Side-chain replacements in a minibinder against a plant helical-domain protein

The target is a bifunctional inhibitor/plant lipid transfer protein/seed storage helical domain-containing protein from Pentapetalae.

Target sequence: MMVTGQMGCRGDMQGLITQCAVYVQKGTPMAHPSEACCKAVRTVDIPCVCLRLSKEIEQIVDMDKVFHLASSCGRPLAHGTKCGSSKVP

Starting binder sequence: SVLEKIVKQLRAAKTPIELMKVFKKYALYYLEKGDPESQRIFKEIQRVVGKKMMKLLEELERKKGKKAQ

In silico complex, binder last:
């Protein structure tokens, strides 16, 4: 099986970053995610991404926006799910 | 051009934090303007950021260990 993610996670990781970063960055307004962003979200291994989330990235990403984005794209994370150093409320 | 200057700054970033600082600085401006030219610039910024971030993250994984223990 080909490892498709450079972080070792399956799915369109480059598309996820490209299309979704604006919706989860700290200090940006909350906005409705684009279909292109959600398309990438539907392809990725969310548990894997959550395990690979570094503390450096968590400093620039708003985890509440991450959880809201996942829910908005039809992949809500279960209450208490660990993602990086955060847990889904 | 403006886009060339922005891309140069994006490519000069050496960490994910630096990259996202440059992205935030320019991306919000073009996203808020919304005219067709600003949309094209924003889309290109998104593309460059995504490609660069993947490269930076790969470099971090490679340095941590060549084949994780």
């Amino acid at each position: 099986m080909m490892v498709t993610g450079q972080m070792g996670c399956r799915g369109d990781m480059q598309g996820l970053i490209t299309q979704c970063a604006v919706y989860v960055q700290k200090g940006t307004p909350m906005a409705h995610p684009s279909e292109a962003c959600c398309k990438a979200v539907r392809t990725v291994d969310i548990p894997c991404v959550c395990l690979r989330l570094s503390k450096e990235i968590e400093q620039i990403v708003d985890m509440d926006k991450v959880f809201h984005l996942a829910s908005s794209c039809g992949r809500p994370l279960a209450h208490g799910t660990k993602c990086g150093s955060s847990k889904v409320p | 051009s403006v886009l060339e200057k922005i891309v140069k700054q994006l490519r000069a970033a050496k960490t994910p934090i630096e990259l996202m600082k440059v992205f935030k600085k320019y991306a919000l401006y073009y996203l808020e303007k919304g005219d067709p030219e600003s949309q094209r610039i924003f889309k290109e910024i998104q593309r460059v950021v995504g490609k660069k971030m993947m490269k930076l993250l790969e470099e971090l994984e490679r340095k941590k260990g060549k084949k994780a223990q």

All structures and binding effects described here are computed estimates that await confirmation by experiment.

1. The binder with I17K is predicted to bind far more strongly than the starting design. In the binder's second helix, I17 rests against E56 and I60 of the target. Lysine keeps the contact with I60 and gives up the one with E56, while farther along the helix the binder's K24 gains a contact with target T28. Lysine plausibly suits this site because its hydrocarbon stem can cover an isoleucine while its positive tip lies in the neighborhood of a glutamate, although no salt bridge appears. The variant becomes the current lead.

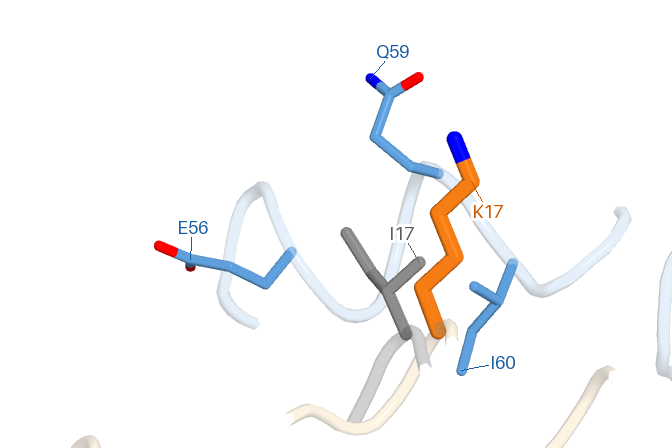
Binder replacement I17K near target E56, Q59 and I60, with the old side chain in gray, the new one in orange and target residues in blue. Only one of the repeated predictions is pictured each time, with dashes for its possible hydrogen bonds; a bond that most other predictions lack is treated as absent in the text.

2. If we introduce K21N/M54S/L60H, we see much looser predicted binding than with the current lead. In the lead, K21 of the second helix only grazes target Q25. On the third helix, M54 lies against target Q6, M13 and Q14, and L60 against target E56. The variant has no reliable bound arrangement, so its new contacts are unknown. Serine is too short to cover the surface that methionine does, which is one possible cause among three simultaneous changes. The lead stands.

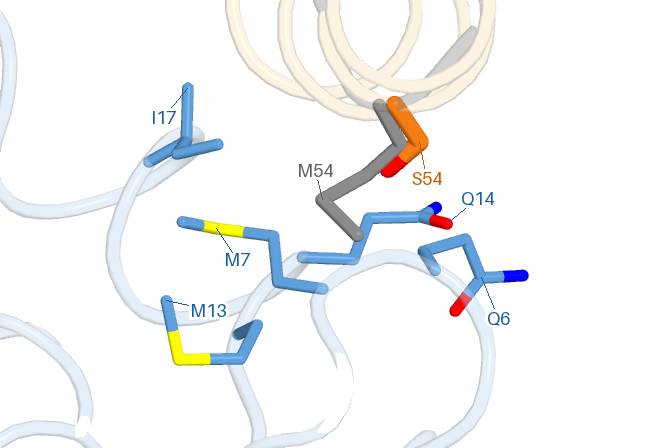
Binder replacement M54S, overlaid on the earlier design's pose, with target Q6, M7, M13, Q14 and I17.

3. For K17F/K24N/E61W, the prediction is far worse binding than the current lead. The binder's K17 touches target I60, and E61, in the third helix, just brushes target Q6. Binder K24 runs along a target loop, contacting Q25, G27 and T28 and hydrogen-bonding to the backbone of K26. Asparagine can also donate a hydrogen bond, but may lack the reach, and the phenylalanine removes the charge just introduced at position 17. The variant cannot be placed on the target with confidence, and none of its replacements is kept.

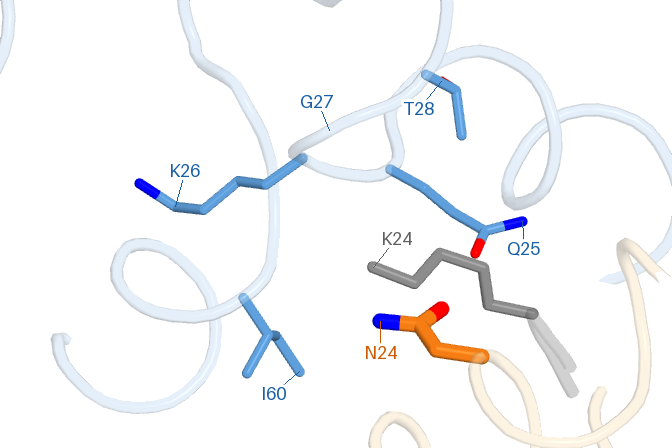
Binder replacement K24N beside target Q25, K26, G27, T28 and I60.

4. K51P/M54Q leaves the binder's modelled hold on the target much looser than that of the current lead. Both positions are in the third helix, where K51 makes only glancing contact with target Q14 and M54 meets target Q6, M13 and Q14. Proline lacks the backbone NH that a helix uses for hydrogen bonding, and glutamine puts a polar amide where a nonpolar thioether was. Either could explain why no dependable complex emerges. The lead is retained.

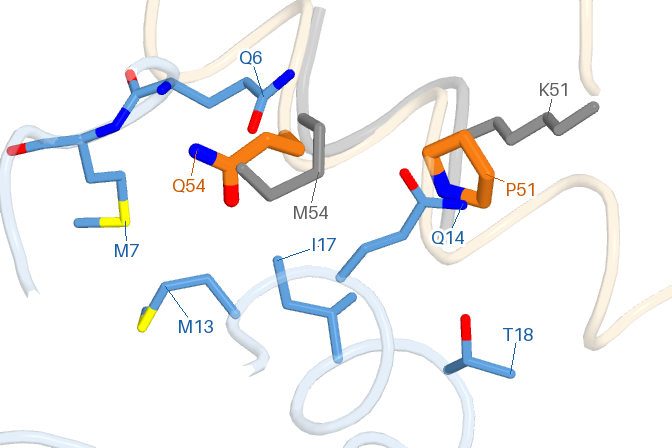
Binder replacements M54Q and K51P, overlaid on the earlier design's pose, with target Q6, M7, M13, Q14, I17 and T18.

5. L60V, when placed in the current lead, shifts predicted binding sharply for the worse. The binder's L60 leans on target E56 from late in the third helix, and with valine there the binding mode becomes uncertain. Valine is shorter than leucine, and its branching next to the backbone makes it a poorer helix former, so lost reach and a less stable helix are both reasonable inferences. Here a single, seemingly conservative replacement accounts for the whole effect. Leucine stays.

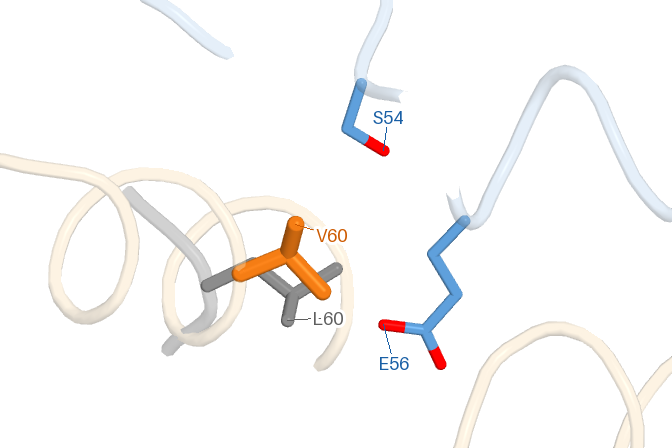
Binder replacement L60V near target S54 and E56.

6. The binder with K43E is a weaker predicted binder than the current lead. Position 43 lies in the third helix, and neither lysine nor glutamate makes a lasting contact with the target. The charge reversal could act at a distance or within the binder itself, but the contacts offer no explanation. The replacement is dropped.

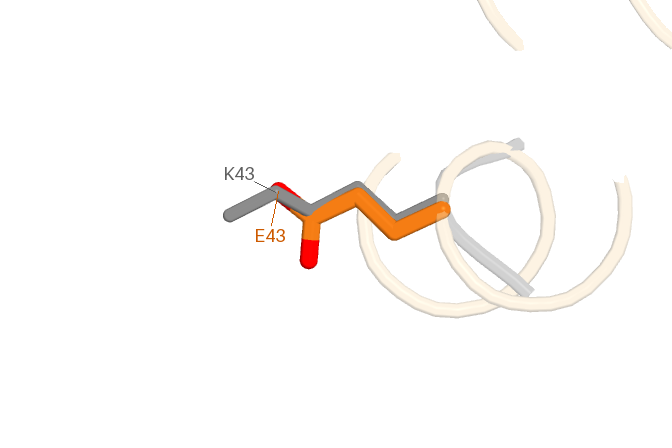
Binder replacement K43E, with no target residue close enough to be drawn.

7. With Q46F/M54R/E58A introduced, we expect much looser binding than with the current lead. All three sites are on the third helix. The binder's Q46 rests on target T18 and hydrogen-bonds to its backbone, M54 covers target Q6, M13 and Q14, and E58 touches target Q6. A phenylalanine side chain cannot make that hydrogen bond, arginine brings a charge toward the target's methionine, and alanine has little reach. The variant finds no well-defined position on the target, and these possible costs cannot be separated. The lead is unchanged.

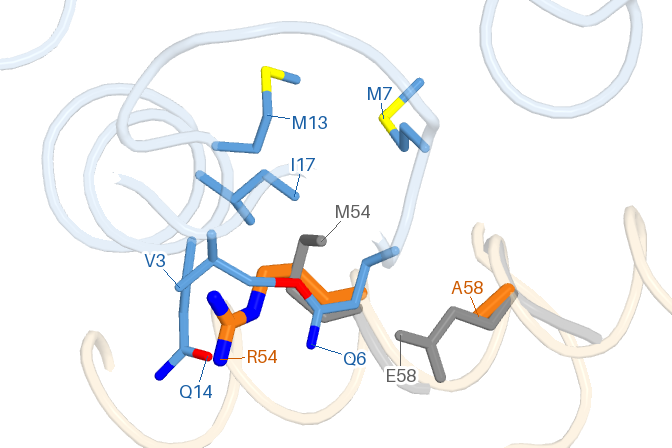
Binder replacements M54R and E58A, overlaid on the earlier design's pose, with target V3, Q6, M7, M13, Q14 and I17.

8. In short, K51H is predicted to bind worse than the current lead. Histidine skims target Q14 from the edge of the interface, just as the binder's lysine does. The shorter, ring-bearing side chain gains nothing visible, and the unchanged contact does not account for the decline. K51 remains.

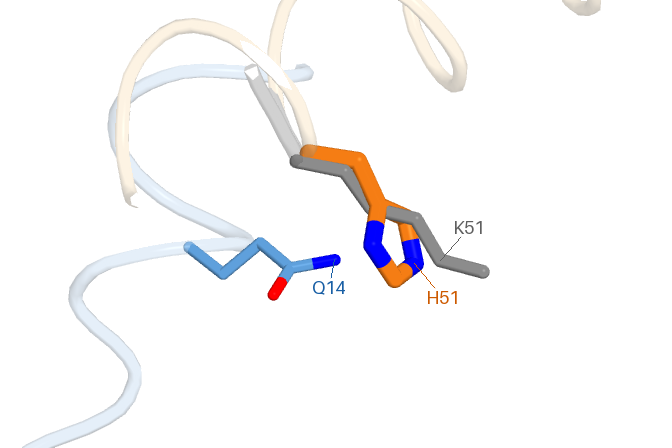
Binder replacement K51H next to target Q14.

9. M54Y/L60N greatly loosens the computed hold on the target relative to the current lead. The binder's M54 contacts target Q6, M13 and Q14, and its L60 contacts target E56; where the new side chains would sit is unresolved. Tyrosine adds a ring with a polar hydroxyl, while asparagine is short, polar and a weak helix former. Because L60V alone is enough for a large predicted loss, the removal of leucine may suffice here too, so the variant says little about an aromatic ring at position 54. It is set aside.

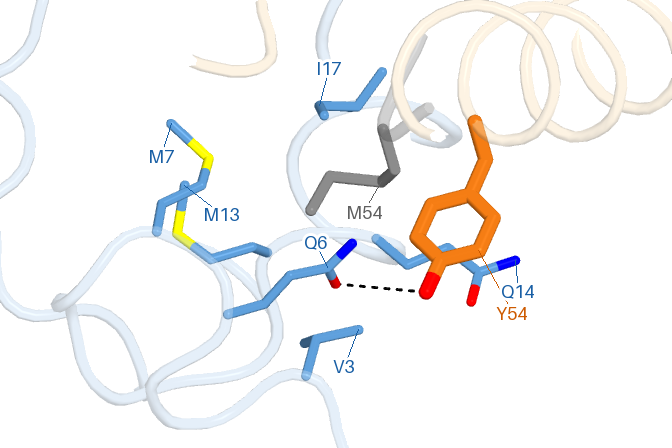
Binder replacement M54Y with target V3, Q6, M7, M13, Q14 and I17.

10. Placed in the current lead, F23E/K24Y/E61W shifts modelled binding very unfavorably. F23, in the binder's second helix, covers the nonpolar target residues A21 and V22, and a glutamate there would probably pay to shed its water without finding a countercharge. Tyrosine displaces the lysine that bonds to the backbone of target K26, and tryptophan adds bulk where E61 scarcely reaches target Q6. No trustworthy complex is available to show which change matters most, and the lead stays as it is.

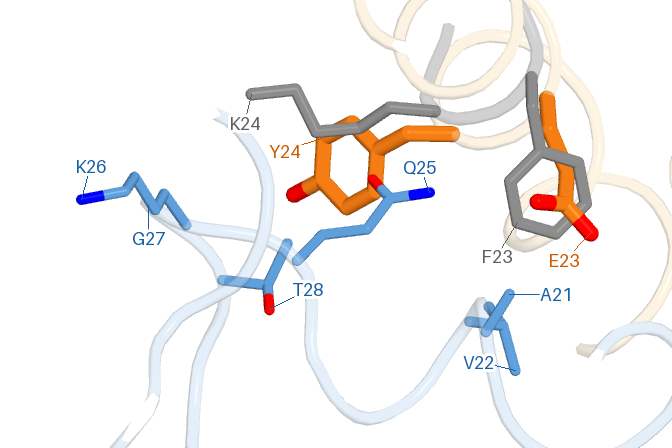
Binder replacements K24Y and F23E with target A21, V22, Q25, K26, G27 and T28.

11. The binder with K51T has weaker predicted affinity than the current lead. Yet threonine forms a hydrogen bond to target Q14, which the binder's lysine only grazes, so the contacts alone do not explain the result. An exposed hydrogen bond often gains little, since both partners could bond to water instead, and threonine's poor fit to helices may outweigh it. The replacement is not kept.

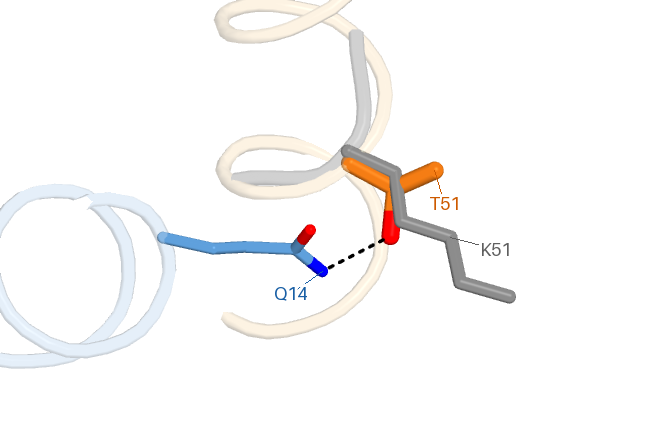
Binder replacement K51T next to target Q14.

12. If we introduce K24W/M54H, predicted binding becomes far looser than in the current lead. Two flexible binder side chains give way to rigid rings: K24, which follows the target loop from Q25 to T28 and bonds to its backbone, and M54, which lies on target Q6, M13 and Q14. Tryptophan may be unable to follow the loop, and histidine may be too polar for the surface around M13. Both ideas remain conjecture, as the variant's placement is uncertain. The lead carries on.

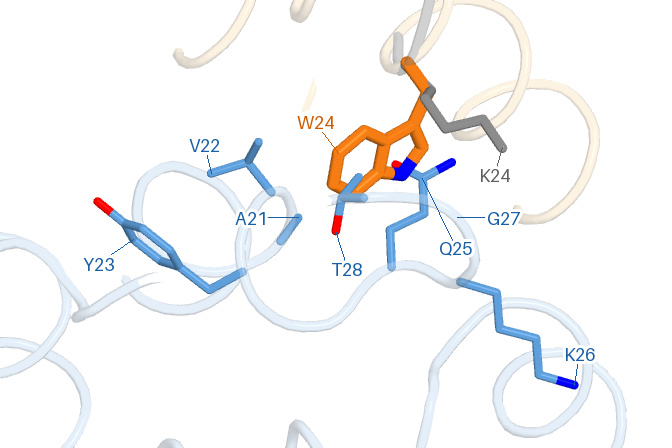
Binder replacement K24W, overlaid on the earlier design's pose, with target A21, V22, Y23, Q25, K26, G27 and T28.

13. The forecast for G50A/K51E/E58D is much worse binding than the current lead. Along the third helix, G50 passes lightly over target Q14, I17 and T18, K51 brushes target Q14, and E58 reaches target Q6. Even a methyl group at position 50 might crowd the facing target helix. The other replacements reverse a charge and shorten an acidic side chain. With no credible model of the complex, the cause stays open, and all three are discarded.

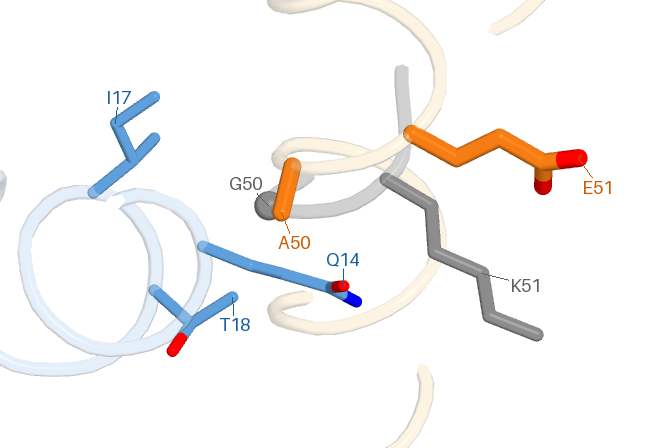
Binder replacements G50A and K51E with target Q14, I17 and T18.

14. T15N/V49F leaves the predicted hold on the target tighter than that of the current lead. Position 15, in a binder loop, has no persistent target contact before or after. V49 in the third helix has none either, but phenylalanine extends from there to target I17 and A21. On the second helix, F23 gains a contact with target Q25, and a backbone hydrogen bond to Q25 passes from M20 to K24. M20 also stops resting on Q25, and K24 loses target T28. Covering more nonpolar surface with the ring is the likeliest source of the gain, though neither replacement is tested alone. This variant becomes the current lead.

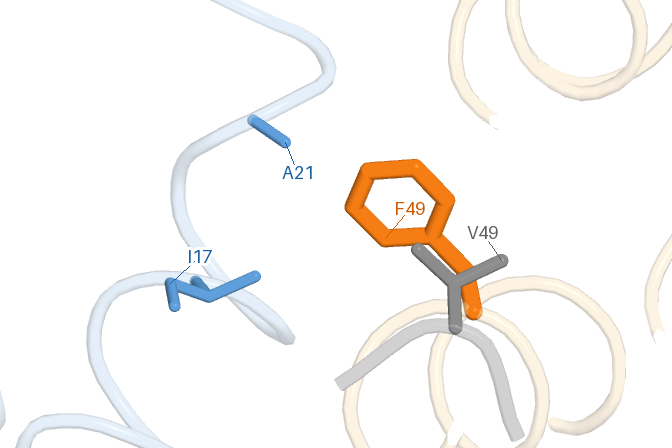
Binder replacement V49F with target I17 and A21.

15. K24T/Q46T, when placed in the current lead, moves computed binding strongly in the unfavorable direction. The binder's K24 lies against target Q25 and bonds to the backbone of K26, while Q46 lies against target T18 and bonds to its backbone. Threonine is polar, but probably too short to span either gap, and it is less suited to a helix. The variant settles into no convincing bound position, and both original residues stay.

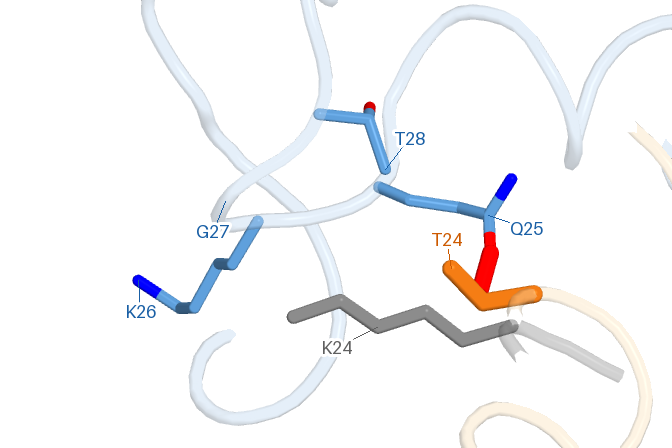
Binder replacement K24T beside target Q25, K26, G27 and T28.

16. The binder with K43E, now on the T15N/V49F background, is comparable to the current lead in predicted binding. Again, neither side chain at this third-helix position keeps contact with the target. The decline seen in variant 6 does not recur, which suggests that the effect depends on the surrounding sequence, for reasons the contacts do not reveal. K43 is retained.

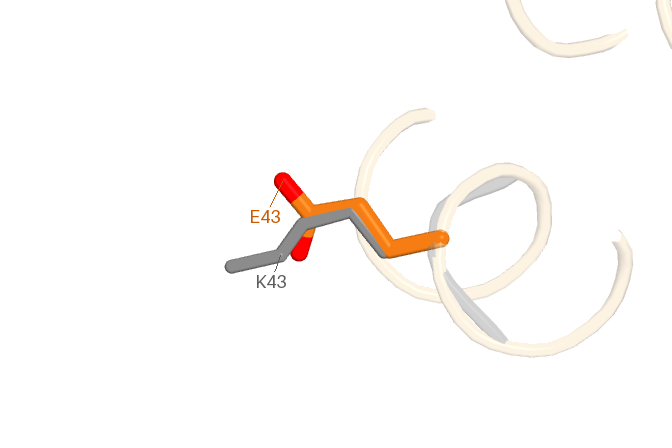
Binder replacement K43E, again with no target residue near enough to be drawn.

17. If we introduce K51E/R62K, predicted binding holds about level with the current lead. Glutamate at binder position 51 grazes target Q14 as lysine does, and position 62, also in the third helix, has no stable target contact with either residue. Elsewhere, the binder's P16 gains a contact with target I57, and M54 loses one with target Q6. A positive charge at position 51 thus appears dispensable here, which points toward G50A or E58D as the trouble in variant 13, although the backgrounds differ. The lead is kept.

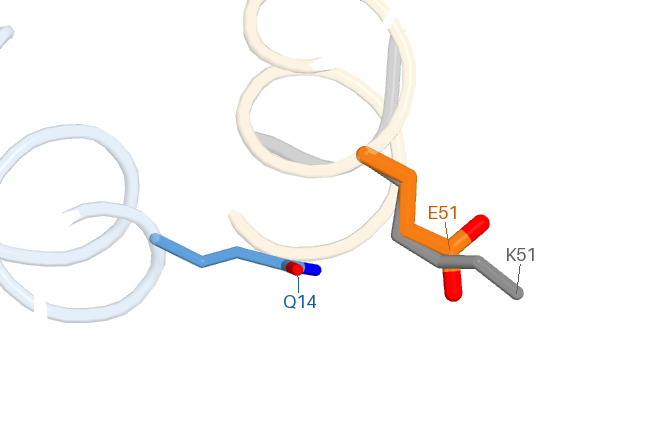
Binder replacement K51E next to target Q14.

18. For L31K/M54F/G65A, the prediction is better binding than the current lead. In the second helix, lysine keeps the contact that L31 makes with target V22 and also reaches target Y23. Phenylalanine at binder position 54 gives up target Q6 but retains M13, Q14 and I17, and a wholly nonpolar ring plausibly suits the methionine and isoleucine there. Position 65 makes no steady target contact as either residue, though alanine may firm up the third helix. The credit cannot be divided among the three, and all are carried forward.

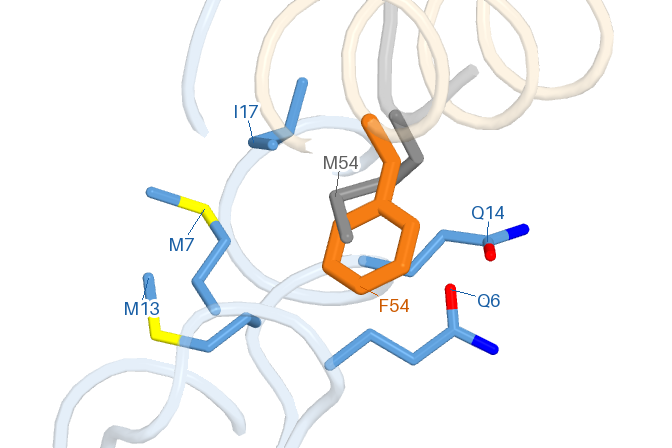
Binder replacement M54F with target Q6, M7, M13, Q14 and I17.

The best design overall is variant 18, which carries T15N/I17K/L31K/V49F/M54F/G65A. It is predicted to bind far better than the starting design, with a confidently modelled interface.

Final binder sequence: SVLEKIVKQLRAAKNPKELMKVFKKYALYYKEKGDPESQRIFKEIQRVFGKKMFKLLEELERKKAKKAQ

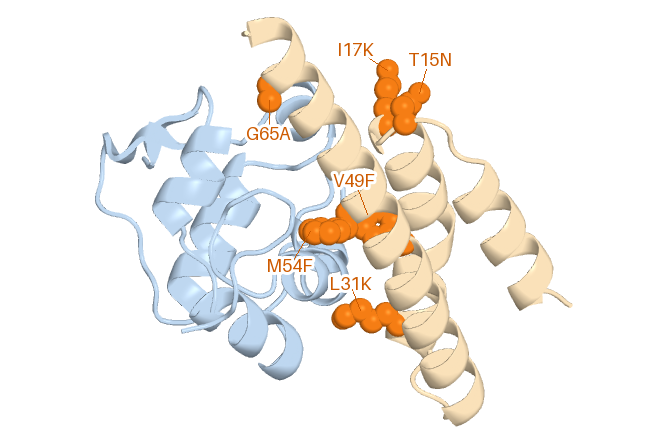
The whole final complex, with the target in pale blue, the binder in pale orange and side chains that differ from the start as orange spheres.

Against this target, the predictions favor nonpolar cover for the helical surface formed by M13, I17, A21 and V22, supplied by the binder's F23, F42, F49, M53 and F54, with L28 alongside. Binder M20 and L57 cover target I60 and I57. Around this core, the favored side chains are long and polar-tipped: K24 and Q46 to bond with the target backbone at K26 and T18, K31 against target V22 and Y23, and K17 against target I60. Of the retained replacements, only I17K shows its predicted benefit in isolation.

The predictions also favor keeping leucine rather than valine at binder position 60 and, more tentatively, glycine at 50. They count against replacing F23, K24 or Q46 and against polar groups at 54, although that evidence comes entirely from combined replacements. Changes at the peripheral binder positions 43 and 51 bring no predicted gain, even when they add a hydrogen bond.